# Mutations at a nanobody interface with a Clostridium phosphatase

The target is a low molecular weight protein-tyrosine-phosphatase from Clostridium.

Target sequence: MVRVLFVCLGNICRSPMAEFLLKHLAKERGCDDQLIIDSAATSREEIGNPVHSGTVKKLAELHISCAGKRAAHITQCNWESYDYLLGMETSNLNNMTRILREADTKKMRRLLDFTKRPRDIADPWFTGDFEVTYNDIMEGCLAFLDDLEAKGLIQYKRKVQK

Starting nanobody, numbered sequentially like the target: QVQLVETGGGLVQAGGSLRLSCAASGNSISKFVMGWYRQAPGKQRELVAAINSKGNTNYADSVQGRFTISRDNAKNAVYLQMNSLTPEDTAVYFCNAERRRRGYDGEFYDYWGQGTQVTVSS

Backbone model:
Amino acid sequence: MVRVLFVCLGNICRSPMAEFLLKHLAKERGCDDQLIIDSAATSREEIGNPVHSGTVKKLAELHISCAGKRAAHITQCNWESYDYLLGMETSNLNNMTRILREADTKKMRRLLDFTKRPRDIADPWFTGDFEVTYNDIMEGCLAFLDDLEAKGLIQYKRKVQK
Amino acid sequence: QVQLVETGGGLVQAGGSLRLSCAASGNSISKFVMGWYRQAPGKQRELVAAINSKGNTNYADSVQGRFTISRDNAKNAVYLQMNSLTPEDTAVYFCNAERRRRGYDGEFYDYWGQGTQVTVSS
């Protein structure tokens, strides 16, 4: 069982998108029973608020529901139990290190660090561009799943259709 | 730029109540998200309650319905009313103030008090 926590500033735009996209991809590949996937925020500002309408709309275009998801702070999670703490940008990692005193920083990586072009994922709250953010998150989720499979941490049970 | 001092801790019997106060100085808390955390020996520090600058509140499941966070911006203070206390509520309680830095760099200011001990005897 691999436990993954996606982290962004507010847990309303990027990390919920990553959470539900990875759940969807894992189901398509028949490995969803091998993963626990959740998301949280480094800031308390949005705690209890629903997913941002831009993310809801983008997920709905893919027939992915995020109903019931509310922003949660990382200190409300059992964060020590996760194998991966995946930030959307470098500031998420810096904030996690400051908030989670003595946490194992080896668990902390950016989602796009799993790709061939490591980089931050832009915050669509500021850019307004949920499509670019979606493309980045999808790239990262696909690379992350493939990395887990290549390391033998999960096993795909279905053919990936093209 | 913000100093936080907690008071109101102490020893109380199970089923009792306490009211914690957090006095802030150095800057107004009116624009801050204020919170109470607690840490028992050997455990992680956990969020107990938060109140944002608009007065919206959130609580840990373990304290929902028993604890109430409030703020008084005129007195530059935050409070935690703790009712129906159990020995599992025994911890050091910390006040926290969070404010987003200006711009879009993803950073925020974060200030902590020194903590006040709450001990609930059975």
């Amino acid at each position: 069982m691999v436990r993954v926590l996606f982290v962004c500033l507010g847990n309303i735009c990027r990390s919920p998108m990553a959470e539900f996209l990875l759940k969807h991809l894992a189901k398509e590949r028949g490995c969803d029973d091998q993963l626990i996937i959740d998301s949280a925020a480094t800031s308390r500002e949005e705690i209890g608020n629903p997913v941002h309408s831009g993310t809801v709309k983008k997920l709905a275009e893919l027939h992915i529901s995020c109903a019931g998801k509310r922003a949660a702070h990382i200190t409300q999670c059992n964060w020590e139990s996760y194998d991966y703490l995946l930030g959307m940008e470098t500031s998420n990692l810096n904030n996690m290190t400051r908030i989670l005193r003595e946490a194992d920083t080896k668990k902390m990586r950016r989602l796009l660090d799993f790709t061939k072009r490591p980089r931050d994922i832009a915050d669509p709250w500021f850019t307004g561009d949920f499509e670019v953010t979606y493309n980045d998150i999808m790239e990262g989720c696909l690379a992350f799943l493939d990395d887990l499979e290549a390391k033998g941490l999960i096993q795909y049970k279905r053919k990936v259709q093209k | 730029q913000v100093q936080l001092v907690e008071t109101g801790g102490g020893l109380v019997q199970a089923g009792g109540s306490l009211r914690l106060s957090c006095a802030a100085s150095g800057n107004s808390i009116s624009k801050f998200v204020m919170g109470w955390y607690r840490q028992a020996p050997g455990k992680q520090r956990e969020l107990v309650a938060a109140i944002n600058s608009k007065g919206n509140t959130n609580y840990a499941d373990s304290v929902q319905g028993r604890f109430t966070i409030s703020r008084d911006n005129a007195k530059n203070a935050v409070y935690l009313q703790m009712n129906s206390l159990t020995p599992e509520d025994t911890a050091v309680y910390f006040c926290n103030a969070e404010r987003r830095r200006r711009g879009y760099d993803g950073e925020f200011y974060d200030y902590w008090g020194q903590g006040t001990q709450v001990t609930v005897s059975s």

All structures and effects on binding described here are computed estimates that no experiment has tested.

## The CDR3 and CDR2 contacts

The first candidate combines D105S and F108L in CDR3. Binder D105 only grazes target E89 and S91, while F108 rests against target L9, T42, S43, N95, R98 and I99. The pair is predicted to bind better and becomes the template, the design on which further mutations are made. L108 keeps four of those packing partners and hydrogen-bonds through its backbone to target N95 and R98, and binder A50 and N52 gain contacts with target R44 and E45. The smaller leucine may let the loop settle closer, and serine removes a negative charge near target E89, but the two effects cannot be separated.

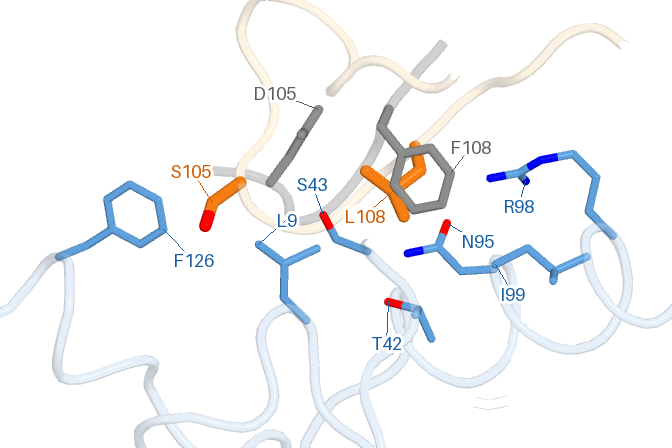
F108L and D105S near target L9, T42, S43, N95 and R98, with old side chains in gray, new ones in orange and target residues in blue. In every panel, a dashed line is a polar contact in that particular model; a bond that most other predictions lack is treated as absent in the text.

S53T alters a CDR2 serine that hydrogen-bonds to target E45. Predicted binding is improved, and the mutation is kept. T53 has no stable contact with the target, although binder E107 now packs against target N94. The serine's bond is evidently dispensable, but the contacts do not clearly explain the gain.

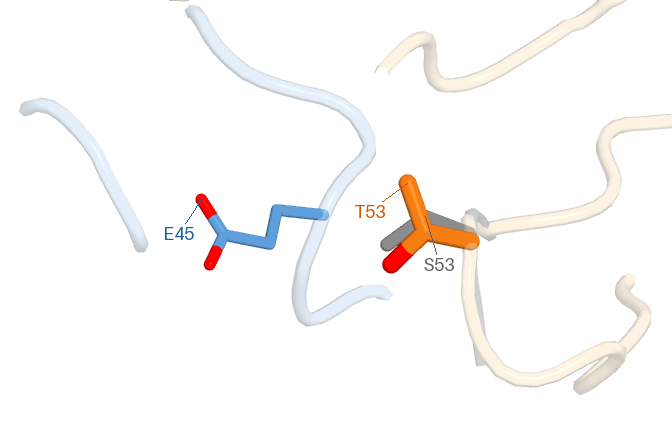
S53T beside target E45.

The next candidate carries V33E, G106R and L108T. In the template, V33 of CDR1 packs against target R44 and E45, the G106 backbone bonds to target N95, and L108 covers the patch around target L9. This combination ranks far worse and is discarded. E33 puts a negative charge beside target E45, and R106 forms a salt bridge with target E89 but also approaches the positive target R14. T108 makes hydrogen bonds but gives up the leucine's packing. Charge repulsion and lost packing plausibly outweigh the new polar contacts.

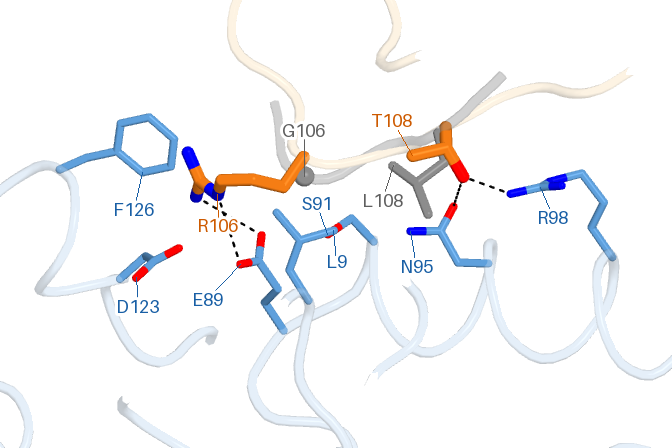
L108T and G106R among target L9, E89, N95, R98 and F126.

F32Y, N52K, K54D and Y109L are made together. Of the original residues only N52 has a steady contact, a hydrogen bond to the backbone of target E45. The modelled interaction gets stronger, and all four mutations enter the template. K52 packs along target E45 and bonds to the backbone of target I47, while framework Y37 shifts from target T75 to H73. A long, positive side chain should suit this acidic loop, though the other three mutations could contribute without touching the target.

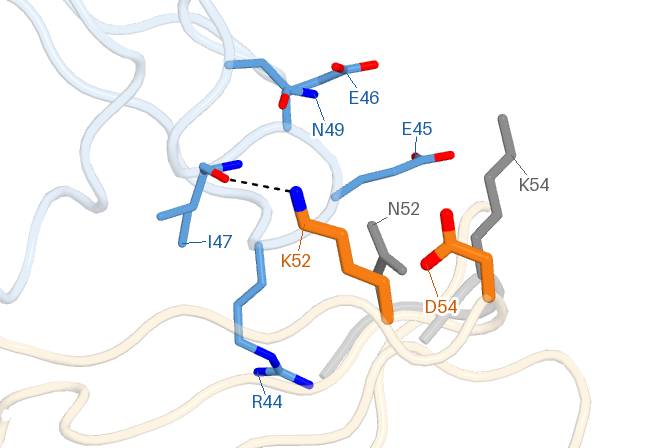
N52K and K54D by the target loop bearing R44, E45, E46 and I47.

## Around target R44 and E45

E98W replaces a CDR3 glutamate that hydrogen-bonds to target S43 and the backbone of target R44, packs against both residues, and forms a salt bridge with the arginine. This candidate is predicted to bind far worse and is dropped. No reliable pose emerges, so its contacts cannot be read. Because the mutation stands alone, it shows how sensitive this position is: tryptophan probably fails both by removing the carboxylate and by crowding a close-fitting polar site.

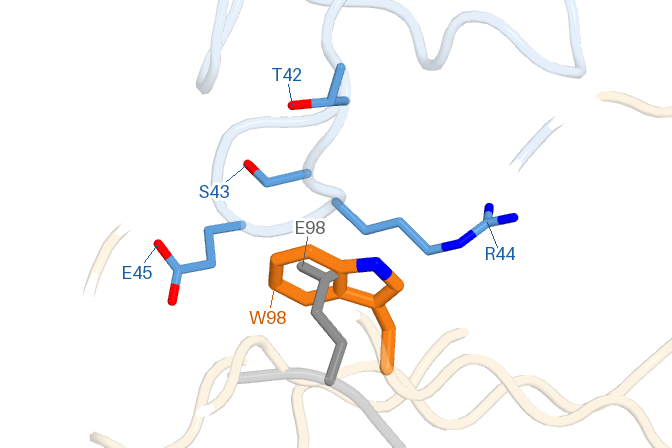
E98W with target T42, S43, R44 and E45.

K52Y and S105Y introduce tyrosines in place of the lysine that engages target E45 and I47 and a serine with no steady partner. Predicted binding is greatly reduced, and the template stays as it is. The model cannot place this nanobody with confidence. Loss of the positive charge or the bulk of either ring could be responsible.

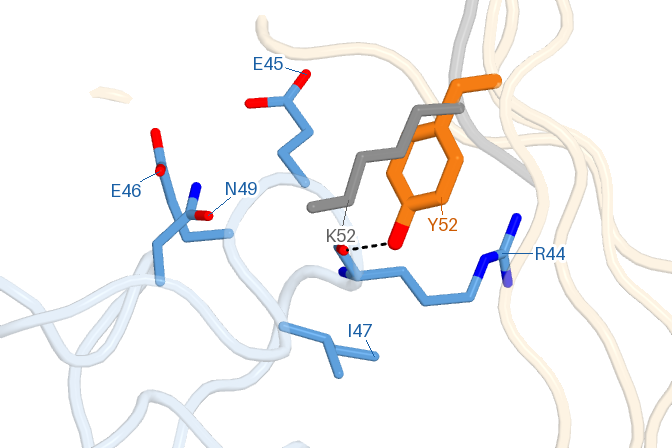
K52Y beside target R44, E45, E46, I47 and N49.

K52L, E98W and L108R together alter the binder's contacts with target E45 and I47, with S43 and R44, and with the L9 patch. The candidate ranks far worse and is set aside, with no dependable pose. E98W is damaging enough by itself to account for this, so little can be learned about the other two mutations.

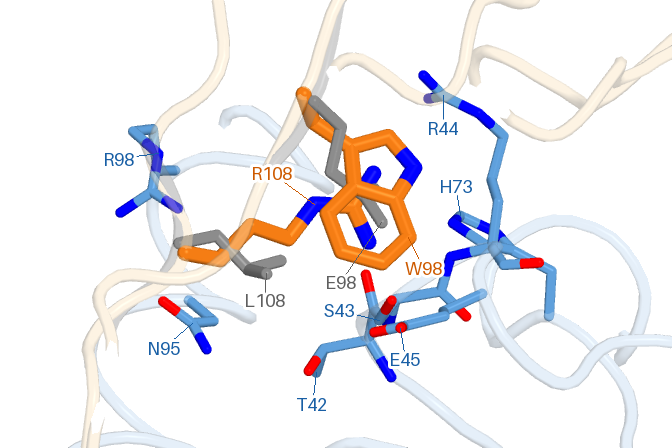
L108R and E98W laid onto the template's pose, near target S43, R44, N95 and R98.

Another candidate changes CDR3 through N96R, R100H and Y104G. N96 hydrogen-bonds to target R44, R100 touches target L9 and forms a salt bridge with E45, and Y104 packs against target F126. The modelled interaction gets much weaker, and none of these is retained. The binding geometry is uncertain, but the chemistry suggests several causes: an arginine would face target R44, histidine would weaken the pairing with E45, and glycine has no side chain to offer F126.

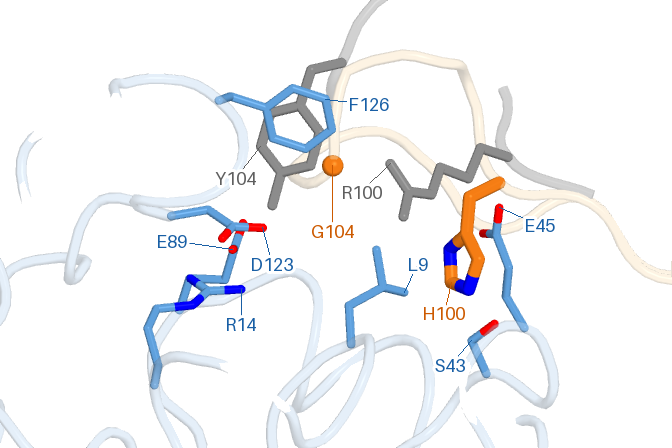
R100H and Y104G superimposed on the template's pose, near target L9, E45, D123 and F126.

## Packing positions at the centre and edge

A50G, Y104E and D110E change an alanine that packs against target R44, the tyrosine on target F126, and an aspartate paired with target R98. Predicted binding is reduced, so the template is unchanged. E110 preserves the salt bridge, but G50 and E104 make no lasting contact, and binder Y37 and L47 lose touch with target H73. Lost packing is the likeliest cause, with no single mutation isolated.

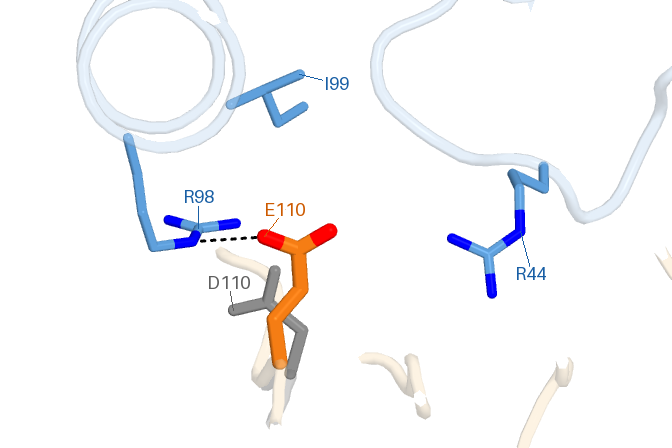
D110E with target R44, R98 and I99.

G35T, A50T and S105N each enlarge a small residue. G35 only brushes target R44, A50 packs against it, and S105 has no stable contact. This candidate is predicted to bind better and takes over as the template. T35 now packs against target R44, T50 lies lightly against R44 and I47, and the N105 backbone bonds to target S91. Binder D110 gains a salt bridge with target R44, and Y37 returns from target H73 to T75, while V33 loses its backbone bond to R44. A fuller enclosure of the arginine may underlie the gain, though the credit belongs to the set.

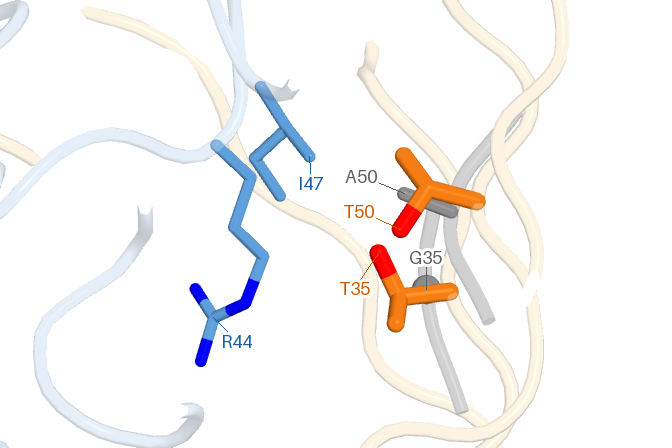
A50T and G35T around target R44 and I47.

## The polar contacts of CDR2 and CDR3

K52F alone replaces the lysine that lies along target E45 and bonds to the backbone of target I47. It ranks worse and is not adopted. F52 packs against both residues but makes no hydrogen bond. Elsewhere, binder E107 loses a bond to target N94, and binder R45 comes near the like-charged target R101. Packing alone seems a poor substitute for a positive hydrogen-bond donor at this acidic loop.

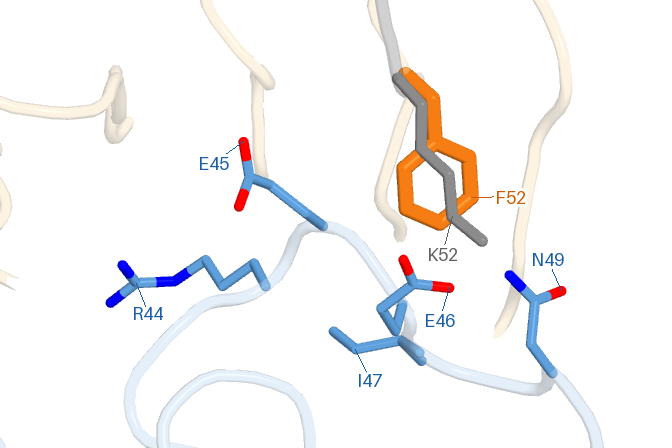
K52F beside target R44, E45, E46, I47 and N49.

T35G, K52S, E98F and L108R affect the two residues T35 and E98 that contact target R44, the lysine at target E45, and the leucine on the L9 patch. Predicted binding is sharply reduced, and the candidate is discarded. It yields no trustworthy pose. Phenylalanine at 98 may fail as tryptophan does, but any of the other changes could add to the loss.

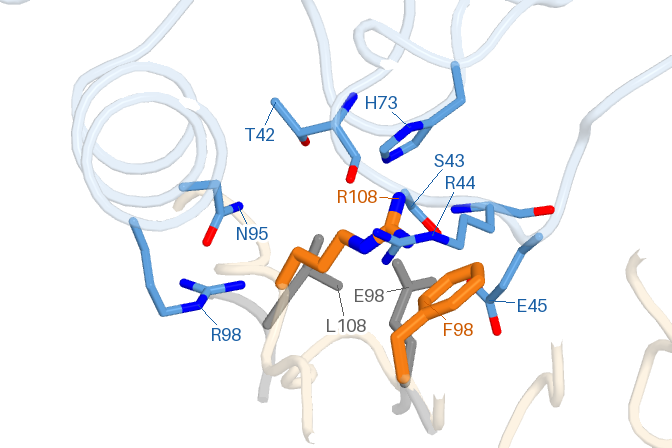
L108R and E98F overlaid on the template's pose, near target S43, R44, N95 and R98.

T35E, N96E, E98F and N105L replace three binder residues that contact target R44 and one whose backbone bonds to target S91. The result is predicted to bind far worse and is not carried forward. Its placement on the target is unresolved. Two new glutamates do not make up for the other changes, which suggests that the position of a negative charge matters more than its mere presence near the arginine.

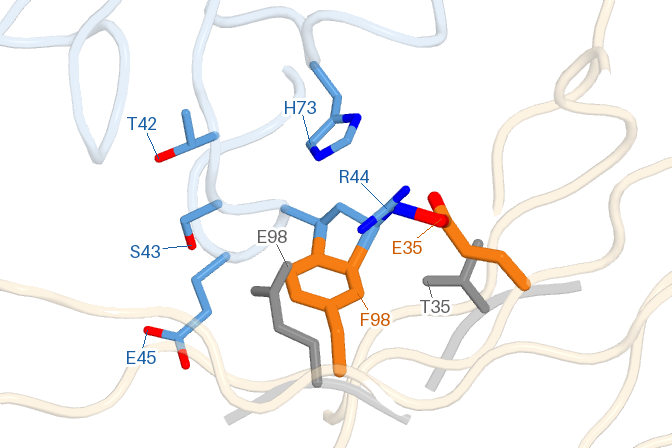
E98F and T35E with target S43, R44, E45 and H73.

V33T, E98W, Y104M and N105Y change the packing against target R44, E45 and F126, along with the residues bonded to target S43, R44 and S91. The modelled interaction becomes far weaker, leaving the template in place. Again there is no credible pose, and the presence of E98W masks whatever the accompanying mutations do.

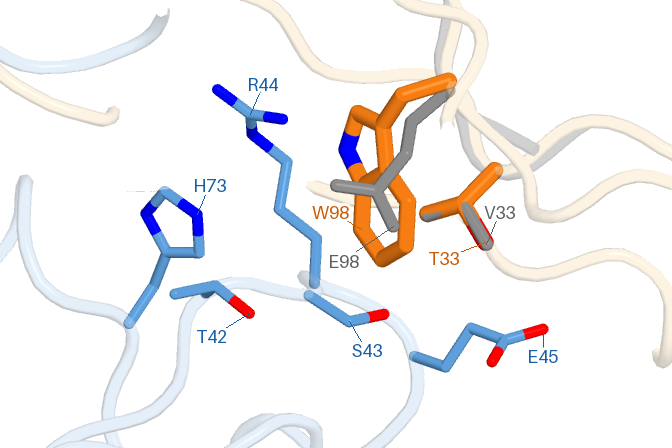
E98W and V33T placed on the template's pose, near target S43, R44, E45 and H73.

N96K, G106Y and D110P replace residues that make a hydrogen bond to target R44, a backbone bond to target N95 and a salt bridge to target R44, respectively. This candidate ranks far worse and is dropped, with no well-defined pose. Lysine would bring positive charge toward the arginine just as proline removes a negative one, and both tyrosine and proline could distort CDR3.

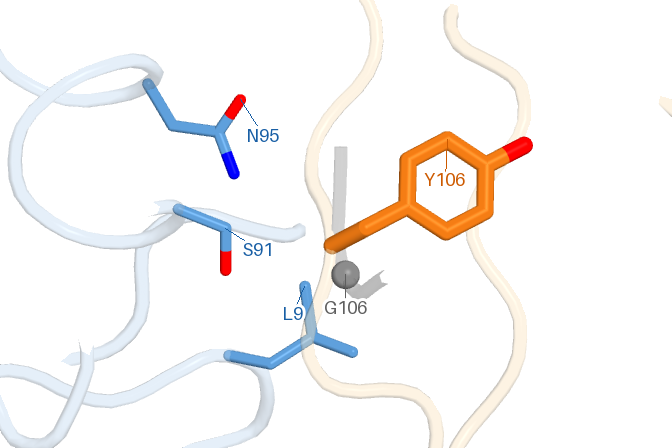
G106Y near target L9, S91 and N95.

## What the target favors

The best design carries F32Y, G35T, A50T, N52K, S53T, K54D, D105N, F108L and Y109L. It is predicted to bind far better than the starting nanobody, and its interface is modelled with confidence.

Final sequence: QVQLVETGGGLVQAGGSLRLSCAASGNSISKYVMTWYRQAPGKQRELVATIKTDGNTNYADSVQGRFTISRDNAKNAVYLQMNSLTPEDTAVYFCNAERRRRGYNGELLDYWGQGTQVTVSS

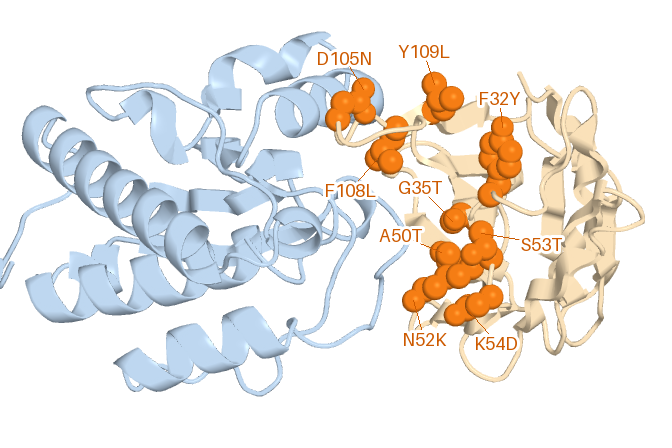
The final complex, with the target in pale blue, the binder in pale orange and the side chains that differ from the start as orange spheres.

The predictions favor a binder built around target R44. Binder E98 and D110 supply negative charge, Y37 and N96 supply hydrogen bonds, and the compact V33 and T35 supply packing. The neighboring target E45 is best met by positive side chains, K52 and R100. In CDR3, the favored arrangement has leucine at 108 over target L9, T42, S43 and N95, tyrosine at 104 against target F126, and modest side chains or glycine at 105 and 106, where the backbone bonds to target S91 and N95. Framework Q44 and L47 extend the interface to target E80 and Q76.

The clearest things to avoid, each tested alone, are tryptophan at 98 and, less severely, phenylalanine at 52. Evidence from combined mutations is less certain, but it also argues against positive charge at 96, negative charge at 33, bulky residues at 105 or 106, and the loss of hydrophobic packing at 104 or 108.